Mutants of a minibinder for a MepB family protein: problems and solutions

The target is a MepB family protein, and the sequence shown may be one domain of it: MTNSDVTKYKSLSLFKKTFPYIPNEAIEIEIWNTEYEAMNLYMNGKYYKSRLAKKTPKKAGYFVAIWHKNPENKNVPFKYEESPDILVINVIDNNHKGQFKFPKDMLRNKGIVQSQNYKGKMALRVYPDWEQQLNKTALATQKWQSKYFEDLSDDD
The starting design is a 67-residue minibinder: QEDEEDREEIMEMAEKYLRRIAKAKGLNPPSEDRAFDFLLEIMDDGDPNPQDVLDALSQFINKLAAQ

Predicted starting complex, target first:
């Protein structure tokens, strides 16, 4: 029984700014992408999938894996039918903290999950509003991601 | 498309190669999934600077050596 292990996830602190109490039975620890605090949360009738993105040294933005294994044990993107109502990508970087909340329709429309029109992705790079001096591609990504980003940084 | 399928195949081959290098250096080899994520991280923007790739590989090997 490993219920106490999930309470050590840093990303839960960001969820608690919106949901002050999260019962343990609402949380399902995922068996893959564990380096990114991978978990599912079932709250208020909605399915959230959560990740904590990691800083890439000497590169802008934060990286996170979002694959699972198919029956042939190969890493594949999530299918639209399996996707959450909201994919939450948390970022915690000292005083800079925030959440990207990507709704299910956007996951399909941006080709993040596998659907009829898209193969889907196995990873994401996210660019919070505090990231600056981005190259052209990263800036375009930040621009559309900004719509879904909530800055939760501490006031220090 | 076919270019993305070829890229995925190349990444799988590269992750197996990275694991063999770690083992040959007497390090605990990373899991296949850890190596896969690392390669996705350095290649996900499509045009990695070669020096940044070398720096990232060095840092990854150093983290393995510290474990």
């Amino acid at each position: 029984m490993t219920n106490s292990d999930v309470t050590k996830y840093k990303s839960l602190s960001l969820f608690k700014k919106t949901f002050p109490y999260i019962p343990n039975e609402a949380i399902e620890i995922e068996i893959w992408n564990t380096e990114y605090e991978a978990m599912n949360l079932y709250m208020n009738g909605k399915y959230y999938k959560s990740r904590l993105a990691k800083k890439t040294p000497k590169k802008a933005g934060y990286f996170v894996a979002i694959w699972h294994k198919n029956p042939e044990n190969k890493n594949v993107p999530f299918k639209y039918e399996e996707s959450p109502d909201i994919l939450v990508i948390n970022v915690i970087d000292n005083n800079h903290k925030g959440q990207f909340k990507f709704p299910k329709d956007m996951l399909r429309n941006k080709g993040i999950v596998q659907s009829q029109n898209y193969k889907g992705k196995m990873a994401l790079r996210v660019y919070p509003d505090w990231e600056q001096q981005l190259n052209k591609t990263a800036l375009a990504t930040q621009k559309w991601q900004s719509k879904y980003f909530e800055d939760l940084s501490d006031d220090d | 498309q076919e270019d993305e399928e070829d890229r995925e195949e190349i990444m799988e081959m590269a992750e197996k190669y990275l694991r063999r290098i770690a083992k040959a250096k007497g390090l605990n080899p990373p899991s296949e999934d850890r190596a896969f994520d690392f390669l996705l991280e350095i290649m996900d923007d499509g045009d990695p600077n070669p020096q940044d790739v070398l720096d990232a590989l060095s840092q990854f090997i150093n983290k393995l050596a510290a474990q």
No measured affinities support what follows: the structures and the binding outcomes alike are computed predictions.

Problem: Will the target be bound less tightly after the mutation Ile21Gln in the binder?

Solution: Yes, less tightly, by prediction. The running best remains the starting design. Ile21 sits in the binder's helix 1 and has no steady contact with the target, so the contacts don't explain the loss. The mutant's modelled placement is too uncertain to show what Gln21 does. One inference is that a polar side chain suits the binder's own packing less well than a greasy one here.

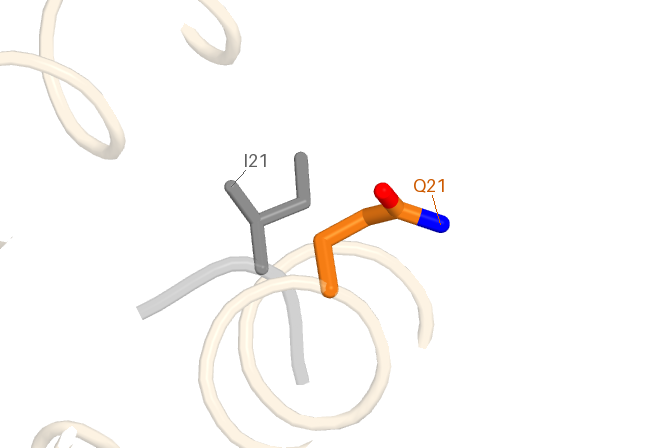
Close-up of Ile21Gln, with the old side chain gray, the new one orange and the target's residues blue; no target residue is close enough to be drawn. Here and below, any dashes link polar atoms that lie close in one sampled model; only those that persist from model to model count as bonds in the text.

Problem: Comment on whether the mutations Phe36Leu, Asp37Phe and Asp44Ser, made together, favour or disfavour binding to the target.

Solution: They are predicted to disfavour binding, and by a large margin, so none is kept. All three residues sit in the binder's helix 2. In the running best, Phe36 lies against the target's Trp67, Asn75 and Met122, Asp37 hydrogen-bonds to Trp67, and Asp44 forms salt bridges with Lys59 and Arg125. The mutant's pose is not reliable enough to read new contacts. The loss probably reflects giving up an aromatic ring and two acids at once, but the trio can't be divided into separate shares of blame.

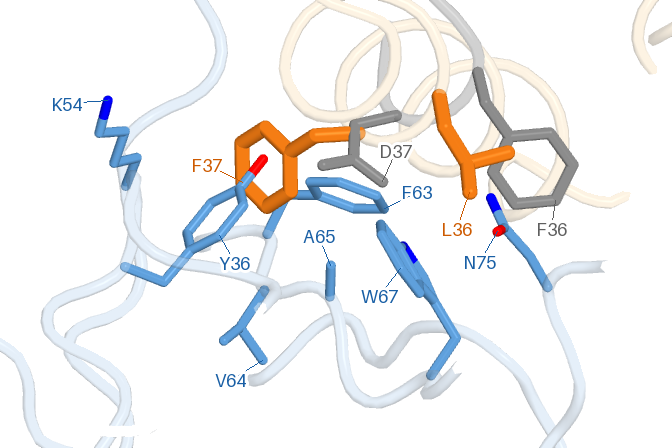
Close-up of Asp37Phe and Phe36Leu, the variant laid onto the earlier design's pose, with the target's Tyr36, Lys54, Phe63, Val64, Ala65, Trp67 and Asn75.

Problem: Is the mutation Asp33Phe harmful or helpful to the complex with the target?

Solution: Harmful, and severely so, according to the prediction. The running best keeps Asp33. This helix 2 residue does several jobs: it rests against the target's Trp67, pairs its charge with Lys69 and hydrogen-bonds to Asn75. Phe33 has no confidently modelled position. It could still offer a surface to Trp67, but it carries no charge for Lys69, which is the likely reason for the loss.

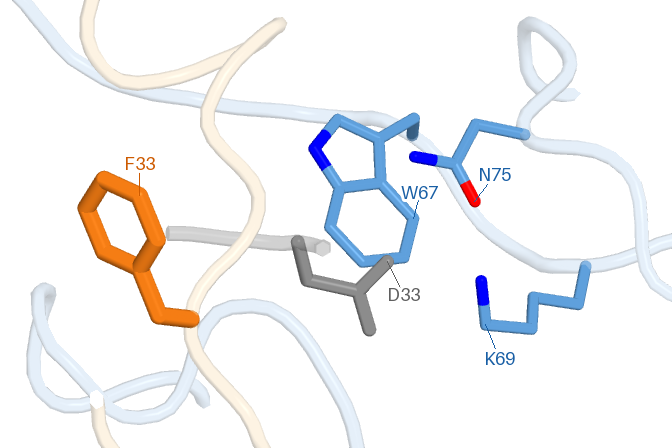
Close-up of Asp33Phe, the variant laid onto the earlier design's pose, with the target's Trp67, Lys69 and Asn75.

Problem: Rate the mutation Glu12Tyr as positive, negative or null for affinity.

Solution: Negative, most likely, as the model sees it. The mutation is dropped. Glu12 lies in helix 1 at the fringe of the interface, making only a marginal contact with the target's Lys74. Where Tyr12 settles is unclear. Losing a negative charge near a lysine may contribute, though so slight a contact is thin evidence.

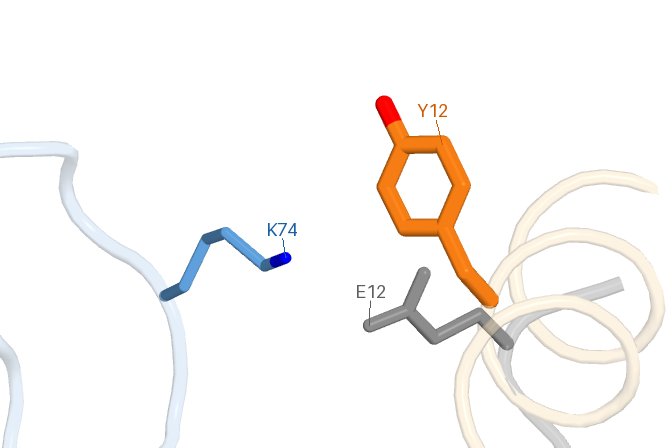
Close-up of Glu12Tyr, with the target's Lys74.

Problem: Could you please describe how the Glu5Asp, Asp37Pro and Asp44Glu variant fares against the target compared with the running best?

Solution: It is predicted to fare far worse, and the running best stands. Glu5, in helix 1, has no steady target contact. Asp37 and Asp44, in helix 2, supply the hydrogen bond to Trp67 and the salt bridges with Lys59 and Arg125. Glu44 keeps the negative charge and Asp5 does too, so the plainest suspect is Pro37, because proline fits poorly within a helix. That is an inference: the three mutations came together and the mutant's pose is unclear.

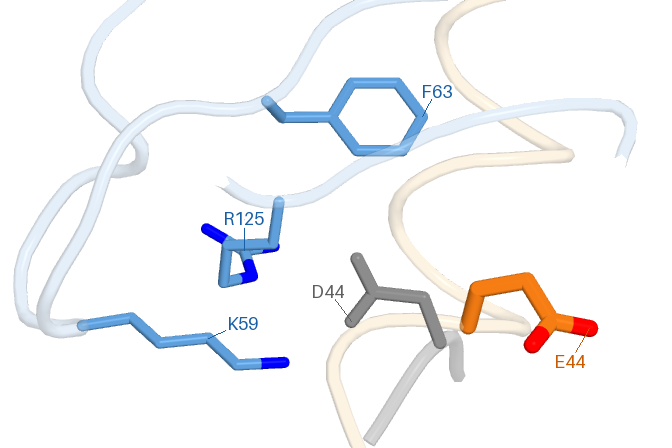
Close-up of Asp44Glu, the variant laid onto the earlier design's pose, with the target's Lys59, Phe63 and Arg125.

Problem: Will the target be bound less tightly after the mutation Glu8Asp?

Solution: No, about equally tightly, by prediction. With no gain to show, the mutation is not carried forward. Glu8 sits in helix 1 and only grazes the target's Met122; the shorter Asp8 has no lasting contact at all. Little was there to lose, and the negative charge is unchanged, which probably explains the even result.

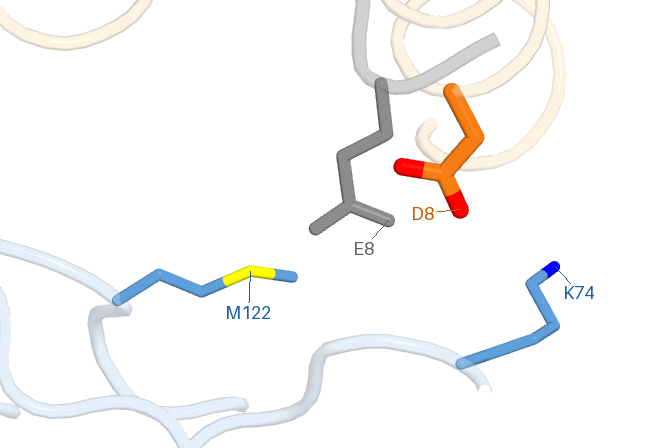
Close-up of Glu8Asp, with the target's Lys74 and Met122.

Problem: Comment on whether the mutations Glu8Met, Asp33Gly and Asp45Asn, made together, favour or disfavour binding to the target.

Solution: They are expected to disfavour it, and the running best is unchanged. Glu8 has only its marginal contact with Met122. Asp33 has far more to lose: contact with Trp67, a salt bridge with Lys69 and a hydrogen bond to Asn75. Asp45, in the loop after helix 2, forms a salt bridge with the target's Lys59. All three mutations remove a negative charge, two of them opposite lysines, which is a reasonable explanation. The mutant's own contacts can't be trusted, nor can the loss be pinned on one change.

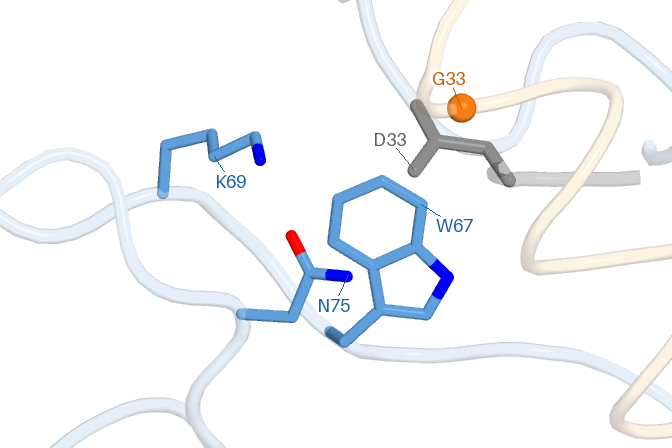
Close-up of Asp33Gly, with the target's Trp67, Lys69 and Asn75.

Problem: Is the mutation Asp33Ser harmful or helpful to the complex with the target?

Solution: Harmful, the prediction says, so Asp33 stays in the running best. Serine is small and polar, so it might in principle still hydrogen-bond, but it can't replace the charge that Asp33 sets against the target's Lys69. That missing charge is the likely cause, and it fits the Phe33 result as well. The model does not settle on a position for Ser33, so its actual contacts remain unknown.

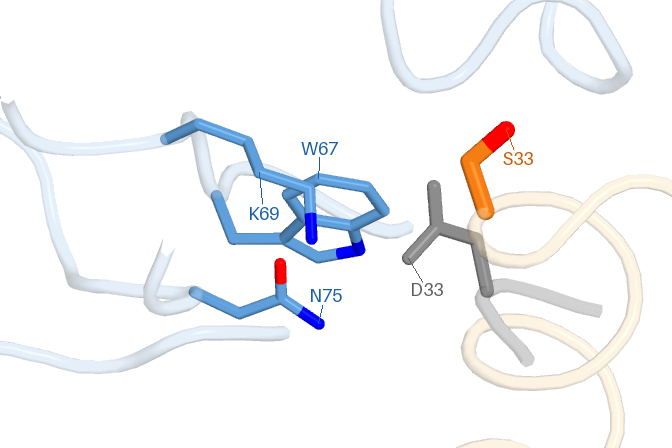
Close-up of Asp33Ser, with the target's Trp67, Lys69 and Asn75.

Problem: Rate the mutation Asp55Met as positive, negative or null for affinity.

Solution: Negative, most likely, on the computed ranking. The running best keeps Asp55. This helix 3 residue forms a salt bridge with the target's Lys58, whereas Met55 makes no steady contact. Elsewhere, the binder's Arg34 gains a salt bridge with the target's Glu35, while the binder's Glu41 loses its hydrogen bond to Thr56. The likeliest reading is that uncharged methionine gives Lys58 no partner, and the gain at Arg34 doesn't make up for it.

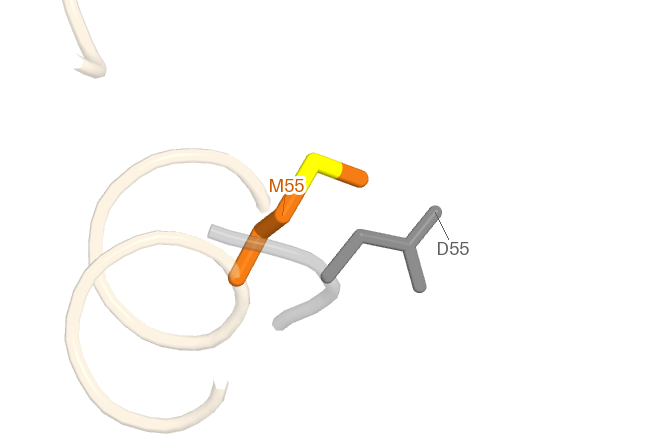
Close-up of Asp55Met, the old binder laid onto the new pose; no target residue is close enough to be drawn.

Problem: Could you please describe how the Gln1His, Asp45Glu and Gln59Val variant fares against the target compared with the running best?

Solution: It fares worse, as predicted, and is set aside. Gln1, at the start of the chain, makes a passing contact with the target's Lys119. Asp45 pairs with Lys59, and Gln59, in helix 3, lies against Pro57. Glu45 keeps the charge but is longer, so it may not fit the same spot. With three mutations together and no dependable pose, that is only a possibility.

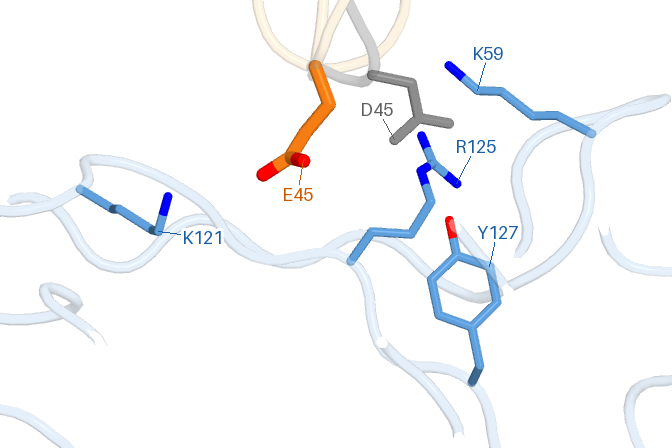
Close-up of Asp45Glu, with the target's Lys59, Lys121, Arg125 and Tyr127.

Problem: Will the target be bound less tightly after the mutation Asp44Tyr?

Solution: Yes, less tightly, in the model's judgement. Asp44 is retained. From helix 2 it forms salt bridges with two positively charged target residues, Lys59 and Arg125. Tyrosine is bulky and has no negative charge to offer them, which probably accounts for the loss. How Tyr44 is accommodated can't be told from the uncertain pose.

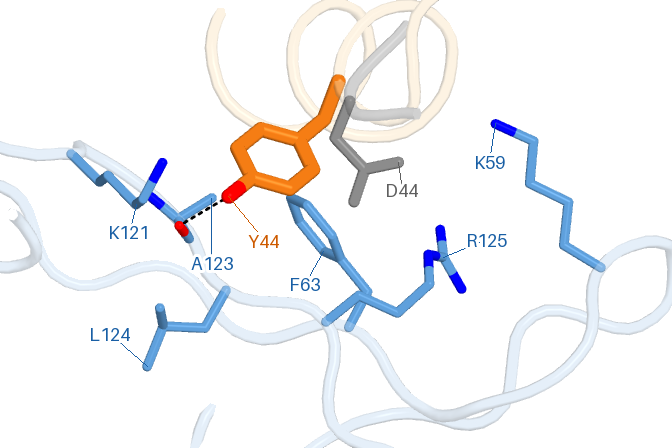
Close-up of Asp44Tyr, with the target's Lys59, Phe63, Lys121, Ala123, Leu124 and Arg125.

Problem: Comment on whether the mutation Gln1His, made alone, favours or disfavours binding to the target.

Solution: It is predicted to do neither, and the running best goes on without it. Gln1 has only a faint contact with the target's Lys119, and His1 has no steady one. A residue so loosely engaged probably has little influence. The result also makes Gln1His an unlikely culprit in the earlier triple mutant, where suspicion shifts to Asp45Glu and Gln59Val.

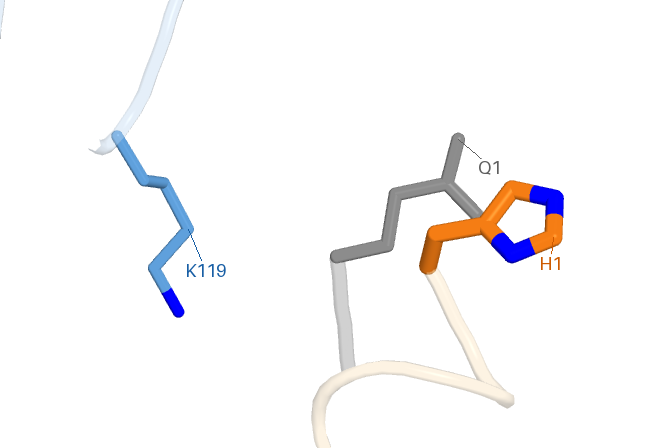
Close-up of Gln1His, with the target's Lys119.

Problem: Is the mutation Asp37Phe, made alone, harmful or helpful to the complex with the target?

Solution: Harmful, and heavily so, by prediction; the running best keeps Asp37. Asp37 hydrogen-bonds to the target's Trp67. Phenylalanine's side chain can't form an ordinary hydrogen bond of that kind and is much larger, so lost polarity and added bulk are the likely reasons. No new contacts can be read with confidence. Since this mutation alone is so costly, it could account for much of the failure of the earlier mutant that also carried Phe36Leu and Asp44Ser.

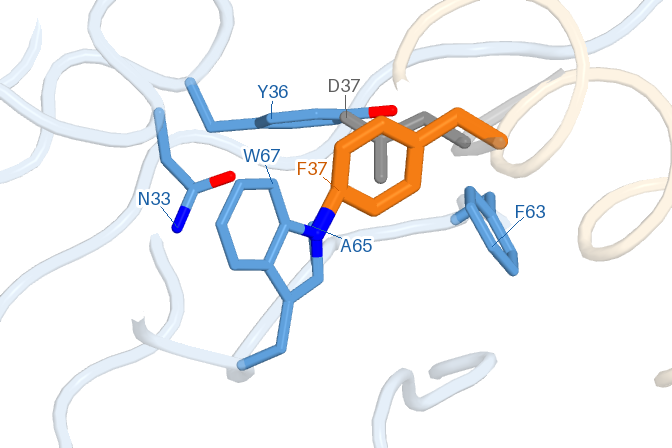
Close-up of Asp37Phe, with the target's Asn33, Tyr36, Phe63, Ala65 and Trp67.

Problem: Rate the mutations Glu12Leu, Asp33Gly and Glu41His, made together, as positive, negative or null for affinity.

Solution: Strongly negative, most likely, so all three are discarded. Glu12 is marginal, near the target's Lys74. Asp33 serves Trp67, Lys69 and Asn75. Glu41, in helix 2, hydrogen-bonds to Thr56, lies against Thr56 and Phe63, and hydrogen-bonds through its backbone to Lys59 and Arg125. Losing the acid that faces Lys69 probably hurts, as it seems to in the other Asp33 mutants. The shares of Leu12 and His41 remain unknown, and the pose is too doubtful to help.

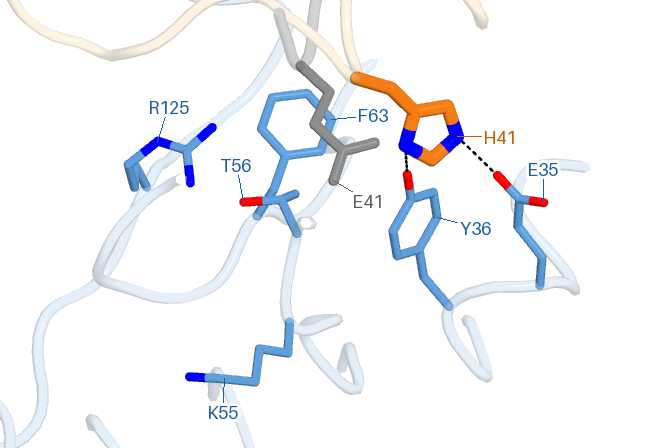
Close-up of Glu41His, with the target's Glu35, Tyr36, Lys55, Thr56, Phe63 and Arg125.

Problem: Could you please describe how the Asp33Trp, Asp37Ala and Leu40Ser variant fares against the target compared with the running best?

Solution: It is predicted to fare far worse, and the running best is still the starting design. All three positions are in helix 2. Asp33 and Asp37 provide the polar contacts to Trp67, Lys69 and Asn75, while Leu40 lies against the target's Phe63, Met122 and Ala123. The mutant removes two acids and puts a small polar residue where a greasy one met a greasy patch. Each change plausibly hurts, but they can't be separated.

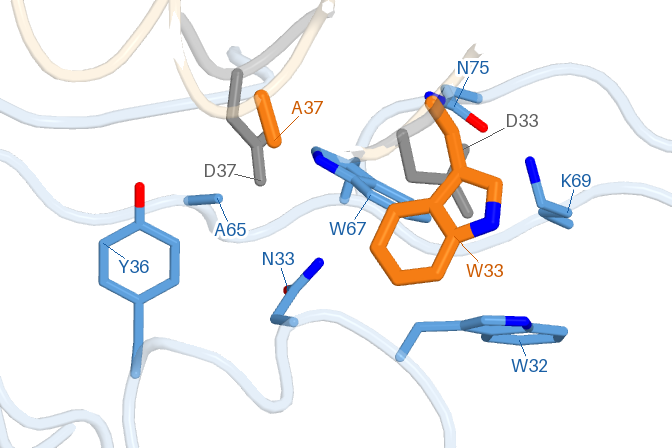
Close-up of Asp33Trp and Asp37Ala, the variant laid onto the earlier design's pose, with the target's Trp32, Asn33, Tyr36, Ala65, Trp67, Lys69 and Asn75.

Problem: Will the target be bound less tightly after the mutation Pro30Glu?

Solution: No, more tightly, and by a large predicted margin. The mutant becomes the running best, so Glu30 is carried forward. Neither Pro30 nor Glu30, in helix 2, has a steady target contact; the changes appear elsewhere. The binder's Arg19 gains a hydrogen bond to Asn75, though it also comes close to the like-charged Lys69, and Arg34 gains a salt bridge with Glu35. In exchange, Glu41 loses its hydrogen bond to Thr56 and Asp44 its salt bridge with Lys59. The mutation may act indirectly, by shifting how the binder sits, but these mixed contacts don't explain so large a gain.

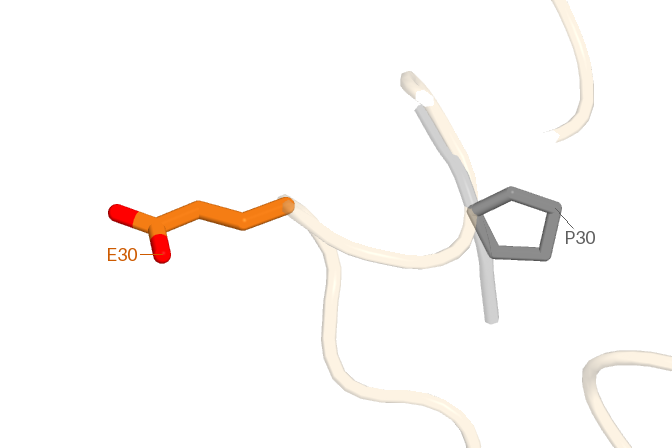
Close-up of Pro30Glu, the old binder laid onto the new pose; no target residue is close enough to be drawn.

Problem: Comment on whether the mutations Leu40Glu, Glu41Phe and Asp45Glu, made together, favour or disfavour binding to the target.

Solution: They are predicted to disfavour it strongly, and the running best remains the Glu30 design. There, Leu40 lies against the target's Phe63 and Met122. Glu41 pairs with Lys54 and touches Thr56 and Phe63. Asp45 hydrogen-bonds to Thr56 and to the backbone of Lys58 and Lys59, and forms a salt bridge with Arg125. A charged Glu40 facing a greasy patch is a likely problem, but the other two mutations may share the blame, and the mutant's contacts are unresolved.

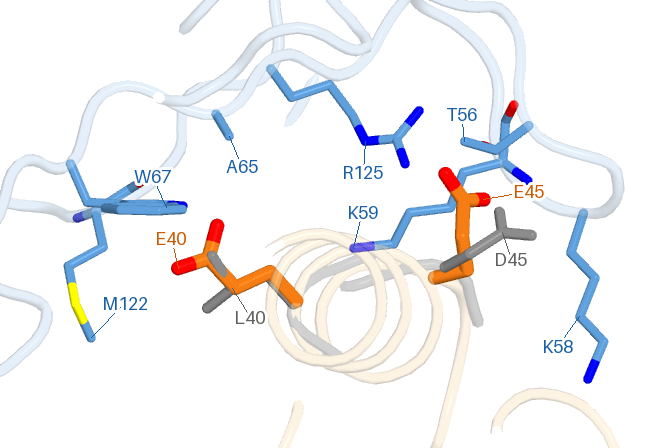
Close-up of Asp45Glu and Leu40Glu, the variant laid onto the earlier design's pose, with the target's Thr56, Lys58, Lys59, Ala65, Trp67, Met122 and Arg125.

Problem: Is the mutation Asp37Asn harmful or helpful to the complex with the target?

Solution: Helpful, by prediction, and the mutant becomes the running best. Asp37 already touches the target's Tyr36 and Trp67 and hydrogen-bonds to Trp67. Asn37 keeps these contacts and adds hydrogen bonds to Asn33 and Glu35. Asparagine is nearly the same size but uncharged, so it probably sits more comfortably beside the acidic Glu35. The gain comes despite the loss of Arg34's salt bridge with Glu35 and of Phe36's contact with Met122.

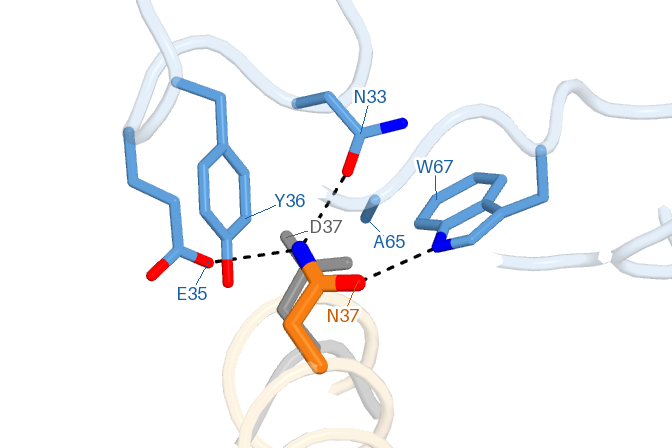
Close-up of Asp37Asn, with the target's Asn33, Glu35, Tyr36, Ala65 and Trp67.

Problem: Rate the mutations Pro29Ser, Glu41Met and Gln67Glu, made together, as positive, negative or null for affinity.

Solution: Positive, most likely, and all three are carried into the running best. Ser29, in helix 2, makes at most a glancing contact with the target's Lys69, and residue 67, at the chain's end, has no steady contact before or after. The visible change is at position 41. Glu41 hydrogen-bonds to Tyr36 and pairs with Lys54, but lies close to the like-charged Glu35. Met41 gives up those polar links and lies against Thr56, Pro57 and Phe63. Trading a charge near Glu35 for a greasy surface may help, though no mutant tests it alone. Arg19 also no longer crowds Lys69.

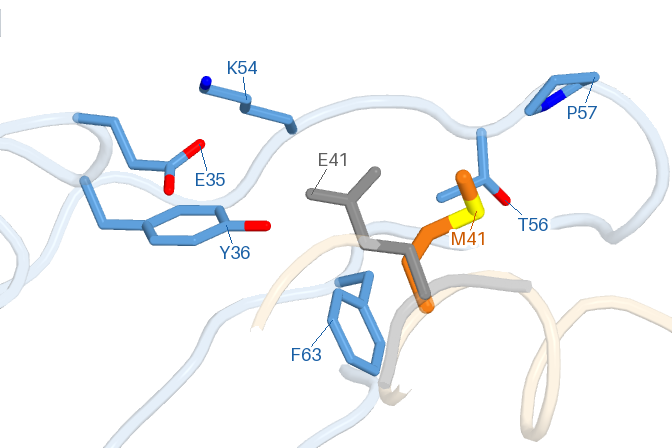
Close-up of Glu41Met, with the target's Glu35, Tyr36, Lys54, Thr56, Pro57 and Phe63.

The overall best is this last mutant, which carries Pro29Ser, Pro30Glu, Asp37Asn, Glu41Met and Gln67Glu and is predicted to bind far better than the starting design: QEDEEDREEIMEMAEKYLRRIAKAKGLNSESEDRAFNFLLMIMDDGDPNPQDVLDALSQFINKLAAE

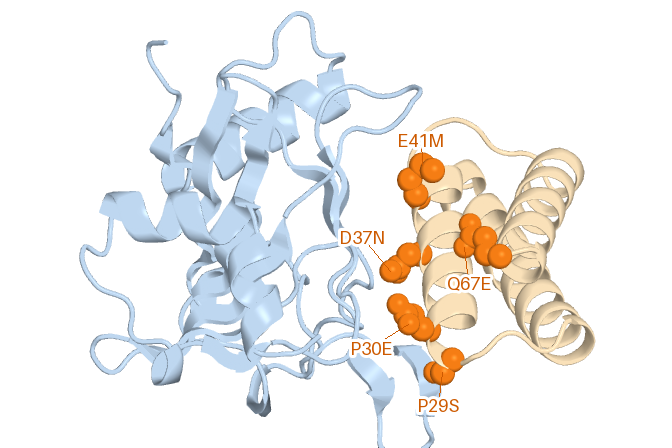
The whole final complex, with the target pale blue, the binder pale orange, and the side chains that differ from the start shown as orange spheres.

What does this target want from a binder? The predictions favor a helix 2 that alternates acids with greasy residues. At position 33 they favor aspartate, which meets Trp67, Lys69 and Asn75; every mutant without it ranks lower, and Phe33 and Ser33 do so alone. At position 37 they favor a compact side chain that hydrogen-bonds without carrying a charge: asparagine beats aspartate beside Glu35, and phenylalanine fails badly. At position 44 an acid suits Lys59 and Arg125; tyrosine alone is worse, while glutamate was tried only in company.

Phe36 and Leu40 cover Trp67, Phe63 and Met122, and greasy side chains look right there, though their replacements were tested only in groups. Met41 appears to suit Thr56, Pro57 and Phe63, with the same doubt. Asp45 reaches Thr56, Lys58, Lys59 and Arg125, and no mutant that changes it does well, but none changes it alone. Asp55 also seems worth keeping, since methionine there ranks lower.

The things to avoid are losing acids that face the target's lysines and arginine, setting a negative charge close to Glu35, and putting polar or charged groups against the greasy patch. Residues outside the contact area deserve attention too: Ile21Gln is predicted to hurt and Pro30Glu to help greatly, and in neither case do direct contacts say why.